Interviewer: The target is a bacterial arsenate reductase family protein: MQFYGYKNCSSCKSAEKFLTQKKIPYAFIDVTSTPPSAKELTRFHKISGLELKKFLNTSGEVYREMGLKDKLSSMSEAEIIKLLASNGRLIKRPLIASDDQITLGFKEEHMKVWTTK

The starting design is an 81-residue minibinder: MTEEDKKELAELLRKNPEFLKEFYERYGFEPSEVANSPFMMAIFRNAMANELENRLKRDYSKMSEDERKAYKRMIELAKKL

Predicted starting complex, target first:
């Protein structure tokens, strides 16, 4: 199970606490230094069934500075994937991935998918 | 970034094909995505600068002095985006 996060992220800390308290093992990956590759993001998108826009950290400074609110509607899914892979600060944190499950951000209700064996 | 800088970066990249292989495997950029979009070109150049820095860190001890200089110059040029 891959955990893409950042040490100073409150949602990431909450998710780590949830997983640790449930004794669920994971590999922590600093999303800013080692974002998922384009191939991995394509797989995560397919598994999640979510729109790619849900993968974006829309509350972040990078999102605002790049003017992405006005540009995303003209971008292909392939282009959005490359954008996400190129700048991990644009990726919604935490991104937690297994072979068949994805969660984005922290909502305790959504984290329950990780408690099913 | 000047036309001379673009030509120098292209020449250095052509001499470092293993980097280009890793870069394209990671990102999968298509020529039409980059050639026709200044926004996608900026994303491409930023991704390239990051990968050059990562490669320089990873392989520094295995590089010749000429390779180290080439990577430092490529990073410099890529950051002029």
């Amino acid at each position: 199970m891959q955990f893409y996060g950042y040490k100073n992220c409150s949602s990431c800390k909450s998710a780590e606490k949830f997983l640790t308290q449930k004794k669920i093992p994971y590999a922590f990956i600093d999303v800013t230094s080692t974002p998922p590759s384009a191939k991995e993001l394509t797989r995560f998108h397919k598994i999640s069934g979510l729109e790619l826009k849900k993968f974006l950290n829309t509350s972040g400074e990078v999102y605002r500075e790049m003017g992405l609110k006005d540009k995303l509607s003209s971008m292909s899914e392939a282009e959005i994937i490359k954008l996400l892979a190129s700048n991990g600060r644009l990726i919604k944190r935490p991104l937690i991935a297994s072979d068949d499950q994805i969660t984005l951000g922290f909502k305790e209700e959504h984290m329950k998918v990780w408690t099913t064996k | 970034m000047t036309e001379e800088d673009k030509k120098e970066l292209a020449e250095l990249l052509r001499k470092n094909p293993e980097f280009l292989k890793e870069f394209y495997e990671r990102y999968g950029f298509e020529p039409s995505e980059v050639a026709n979009s200044p926004f996608m070109m900026a994303i491409f150049r930023n991704a390239m600068a990051n990968e050059l820095e990562n490669r320089l860190k990873r392989d520094y001890s295995k590089m010749s002095e000429d390779e180290r200089k080439a990577y430092k110059r490529m990073i410099e040029l890529a950051k002029k985006l």

Where is the site?

Designer: It spans the target's loop from T32 to S37, nearby A38 and E40, and a mostly helical surface including M66, L68, K71, M75, E79, K82, L83, A85, S86 and N87. All structures and outcomes here are computed predictions, unverified by measurement.

Interviewer: The starting design is our baseline, the best so far. It has no reliable docked position, so its contacts are unknown. What happens to binding with G28E and E30W, both in a binder loop?

Designer: It probably deteriorates. The placement stays uncertain, so contacts cannot explain why.

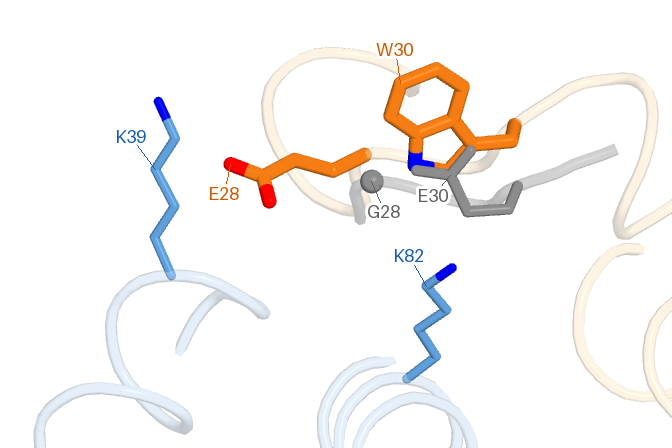
G28E and E30W near target K39 and K82, with old side chains gray, new ones orange and target residues blue. Here and below, any dashes link polar atoms that lie close in one sampled model; the text goes by what most predictions agree on, which may be fewer bonds.

Interviewer: Should I prioritize A47H, which puts an imidazole ring on the binder's third helix?

Designer: No, predicted binding falls. There is still no dependable interface to interpret.

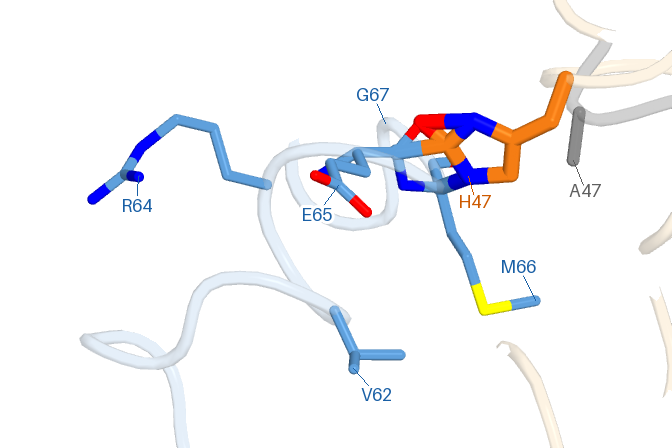
A47H near target V62, R64, E65, M66 and G67, with the old binder laid onto the new pose.

Interviewer: Is G28D in the loop, with M40N in the third helix, predicted to make a stronger binder?

Designer: No, it is predicted to be weaker. Both mutations add polarity, but without a settled pose I cannot blame either.

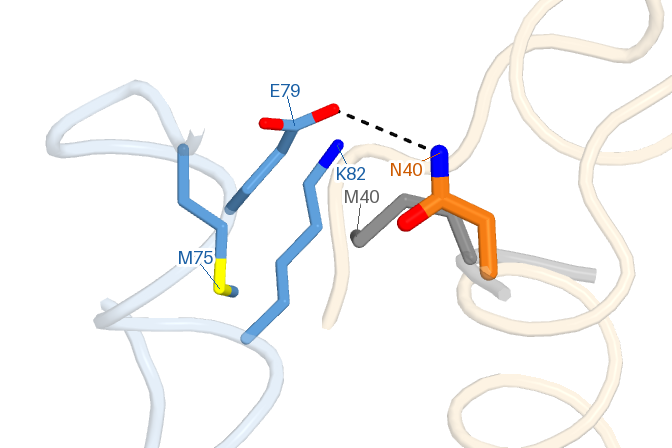
M40N near target M75, E79 and K82.

Interviewer: E33D shortens a loop acid, and A47S adds a hydroxyl to the third helix. How well does that bind?

Designer: Probably less well than before. The docking remains unresolved, and so does the cause.

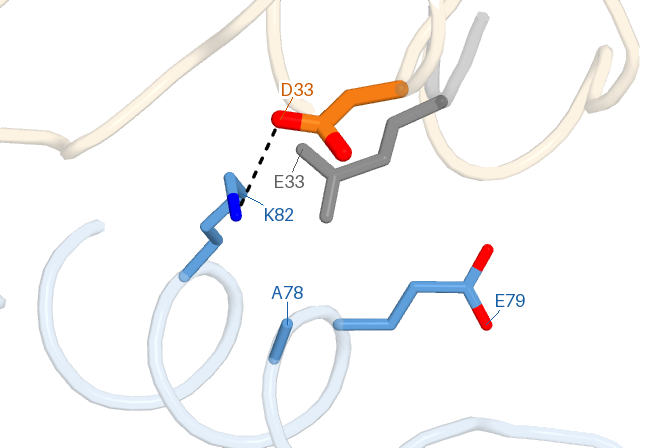
E33D near target A78, E79 and K82.

Interviewer: R26A removes a positive charge from the second helix, and A47I adds bulk to the third. Is this variant expected to bind less well than the baseline?

Designer: Yes, weaker binding is predicted, again with no trustworthy contacts to read.

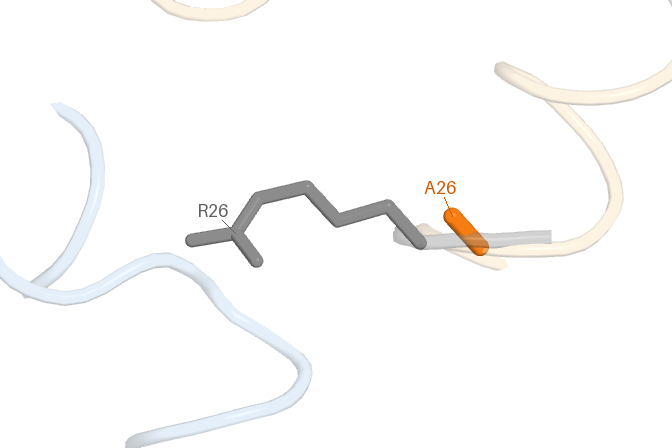
R26A, with the old binder laid onto the new pose and no target residue close enough to draw.

Interviewer: What happens with E30F, making a loop position aromatic, and M40A, trimming the third helix's methionine?

Designer: Binding probably deteriorates. The binder still finds no clear position, and the starting design remains the baseline.

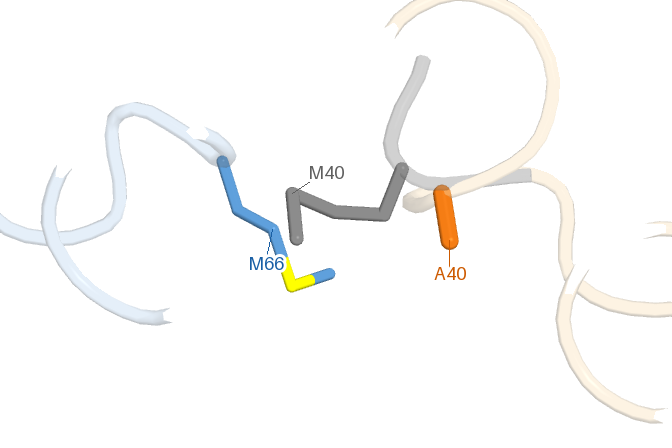
M40A near target M66, with the old binder laid onto the new pose.

Interviewer: I43V removes a carbon and E51Q a charge, both in the third helix. Should I prioritize them?

Designer: Yes, predicted binding rises, and both enter the baseline. A credible pose appears, with binder V43 against target L83, while Q51 makes no lasting contact. Valine may fit that hydrophobic spot better, or losing the charge may help indirectly; this step cannot separate them.

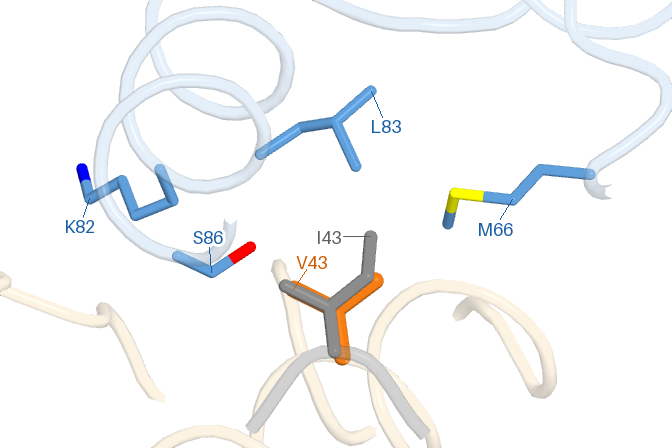
I43V among target M66, K82, L83 and S86.

Interviewer: A49 and D59, also in the third helix, have no consistent contact with the target. Is the A49T, D59E variant predicted to be stronger?

Designer: Yes, it is predicted to be stronger, so both carry forward. Neither new residue engages the target, but binder R26 gains a hydrogen bond to the backbone of target A85. Any benefit seems indirect, perhaps a shift in how the binder sits.

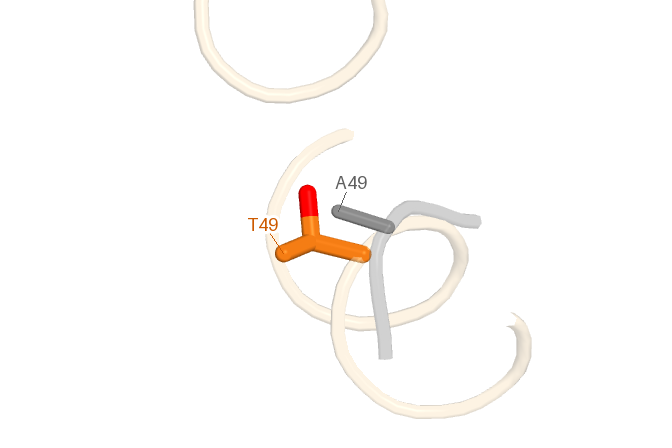
A49T, with no target residue close enough to draw.

Interviewer: Next come R26E and E33V. Binder R26 hydrogen-bonds to the backbone of target P35 and A85, rests against P35 and S37, and has a main-chain hydrogen bond with A38. Binder E33 lies against target E79 and K82, forming a salt bridge with the lysine. How well does the variant bind?

Designer: Probably far less well than before, and the pose becomes unreliable. Glutamate cannot donate arginine's hydrogen bonds, and valine cannot form a salt bridge. Either loss could matter.

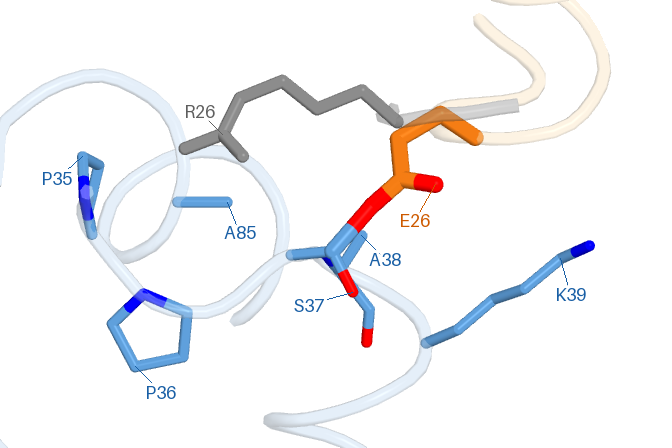
R26E near target P35, P36, S37, A38, K39 and A85.

Interviewer: Binder P17, in the second helix, has no stable target contact, while M40 rests on target E79. Is P17A with M40F expected to bind less well than the baseline?

Designer: Yes, much weaker binding is predicted, and again the pose dissolves. A rigid ring may fit poorly where flexible methionine lies, or replacing proline may alter the binder's shape.

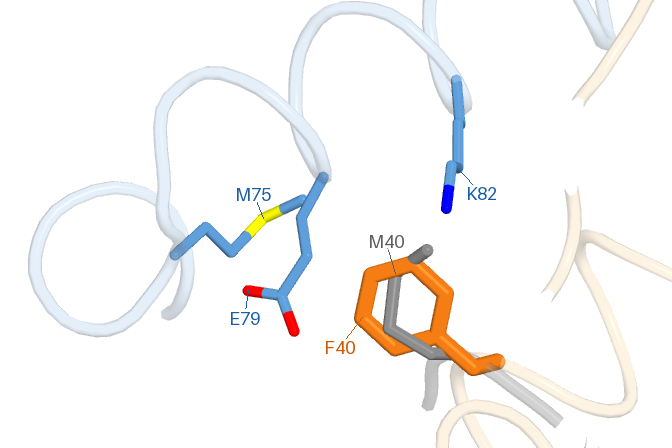
M40F near target M75, E79 and K82.

Interviewer: Binder Y27, in the second helix, leans on target A85 and S86. F39, in the third, nestles among target M66, L68, K71, M75 and L83. What happens with Y27E and F39W?

Designer: Binding probably deteriorates sharply. E27 keeps only A85, and W39 loses L83. Binder N46 gains a hydrogen bond to target S86 and A47 settles against it, but R26 loses its bond to A85 and E33 leaves E79. The added charge or the larger ring may be unsettling the fit.

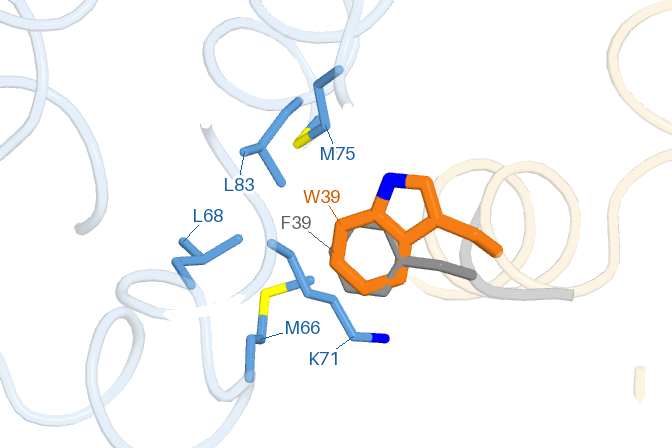
F39W among target M66, L68, K71, M75 and L83.

Interviewer: Should I prioritize Y27S alone, replacing that tyrosine against target A85 and S86?

Designer: Yes, predicted binding rises greatly, and it joins the baseline. S27 only grazes target A38, K82 and A85. Binder M40 and V43 now reach target K82, and A47 meets S86. Meanwhile R26 gives up its bond to A85, and E33 stops lying against E79 and K82, though its salt bridge survives. I infer that a small, neutral residue lets the third helix seat better. Glutamate, longer and charged, may not offer the same benefit, though F39W clouds that comparison.

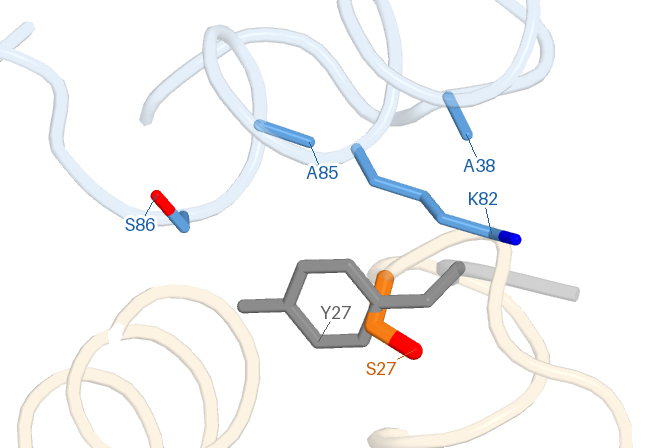
Y27S near target A38, K82, A85 and S86.

Interviewer: In the third helix, binder N46 brushes target M66 and S86, while N54 sits against target S33 and hydrogen-bonds to its backbone. Is the N46L, N54M variant predicted to be stronger?

Designer: No, it is predicted to be weaker. L46 rests on M66, and M54 on S33 and T34, but the hydrogen bond is gone. Nonpolar contact may be a poor trade beside this polar loop, although leucine could also be responsible.

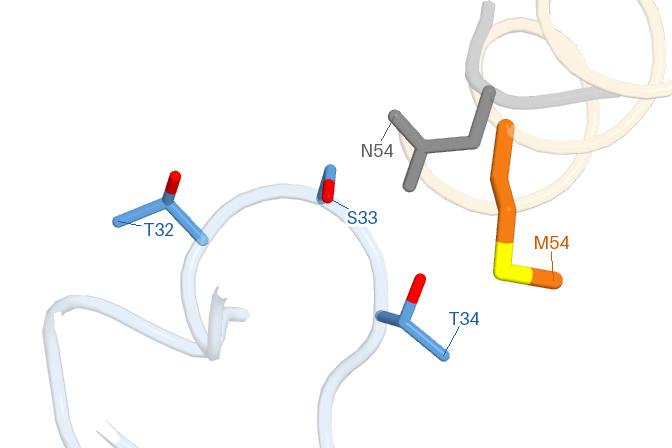
N54M beside target T32, S33 and T34.

Interviewer: Binder E25, in the second helix, just skims target S37. After E25N, how well does it bind?

Designer: Probably about as well as before, so the baseline keeps E25. N25 makes no persistent contact, suggesting that neither the charge nor that light touch contributes much.

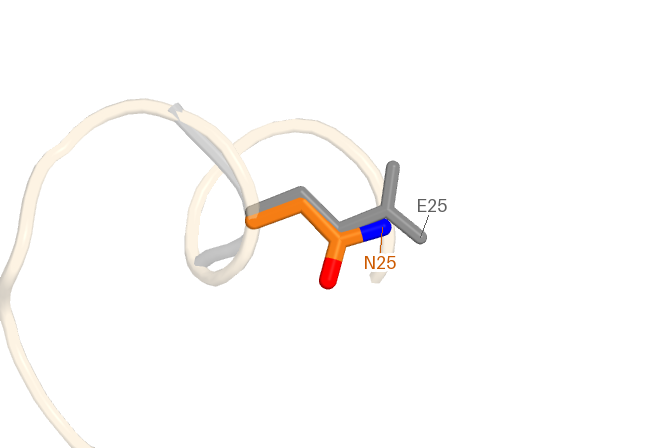
E25N, with no target residue close enough to draw.

Interviewer: Binder E33 has its salt bridge to target K82, and F39 now touches M66, L68, K71 and M75. Is E33W with F39W expected to bind less well than the baseline?

Designer: Yes, weaker binding is expected. W33 loses the bridge and finds no regular partner, while W39 reaches only the same neighbours as phenylalanine. Binder R26 gains a salt bridge to target E40, and N54 a hydrogen bond to the backbone of T32, apparently without compensating. The lost charge pair is a plausible cause, but both variants carrying W39 fare poorly too.

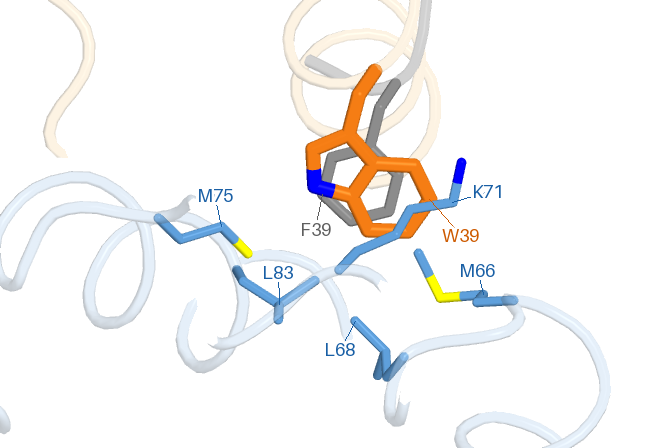
F39W beside target M66, L68, K71, M75 and L83.

Interviewer: Binder R26 now hydrogen-bonds to the backbone of target P35, lies along S37 and keeps its main-chain bond with A38. V43 touches target K82 and L83. What happens with R26K and V43F?

Designer: Binding probably deteriorates a great deal. K26 retains S37 and A38 but misses the P35 bond, despite being positive. F43 contacts target M66, M75 and L83, and binder F39 loses M66. Lysine may lack the necessary geometry, and the new ring may crowd F39.

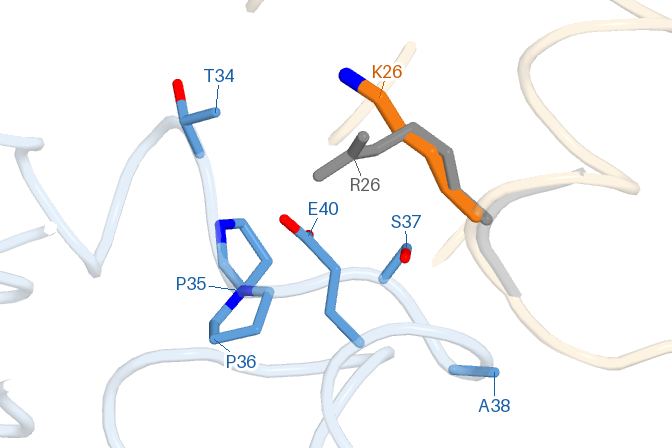
R26K near target T34, P35, P36, S37, A38 and E40.

Interviewer: Should I prioritize R26G with N54V, replacing the side chains that hydrogen-bond to target P35 and S33?

Designer: No, predicted binding falls steeply. G26 keeps only the main-chain bond with A38, and V54 touches S33 without bonding to it. That probably loosens the hold on the target loop at both ends, and glycine may also destabilize the binder's helix.

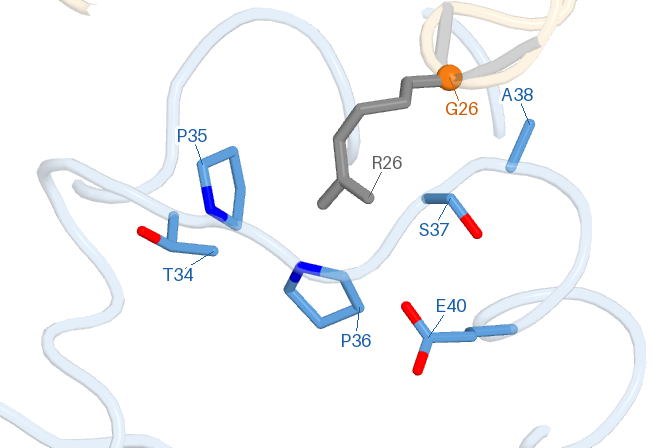
R26G near target T34, P35, P36, S37, A38 and E40.

Interviewer: And R26Y alone, putting a ring where arginine meets target P35, S37 and A38? Is that predicted to be stronger?

Designer: No, it is predicted to be weaker. Y26 preserves the S37 contact and the A38 main-chain bond, but loses the bond to P35. This isolates position 26, and suggests that arginine's long reach and hydrogen-bonding tip matter, consistent with the other replacements there.

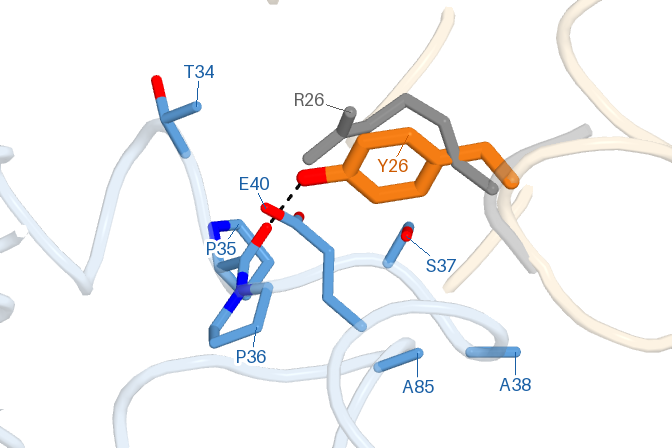
R26Y near target T34, P35, P36, S37, A38, E40 and A85.

Interviewer: Which design is best overall?

Designer: The one carrying Y27S, I43V, A49T, E51Q and D59E. It has a confidently modelled interface and is predicted to bind far better than the start: MTEEDKKELAELLRKNPEFLKEFYERSGFEPSEVANSPFMMAVFRNAMTNQLENRLKREYSKMSEDERKAYKRMIELAKKL

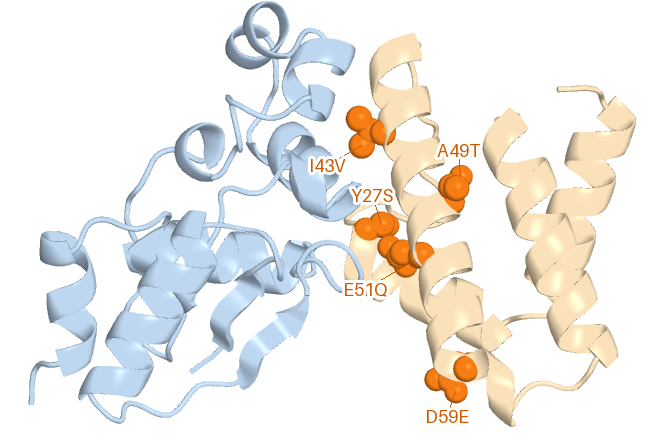
The final complex, with the target pale blue, the binder pale orange and side chains that differ from the start as orange spheres.

Interviewer: So what does this target want from a binder?

Designer: The predictions favor a snug, largely nonpolar centre. Binder F39 sits among target M66, L68, K71 and M75, M40 against E79 and K82, V43 against K82 and L83, F29 against K82, and A47 against S86. Around it they favor polar anchors: R26 bonding to the backbone of target P35, N50 to that of S86, N54 to that of S33, and acidic E33 pairing with K82.

The clearest lessons, from single mutations, are a small serine at binder position 27 and arginine at 26. More tentatively, since those mutations come in pairs, the predictions favor avoiding larger aromatics at 39, 40 and 43, a negative charge at 27, and nonpolar replacements at 33 and 54.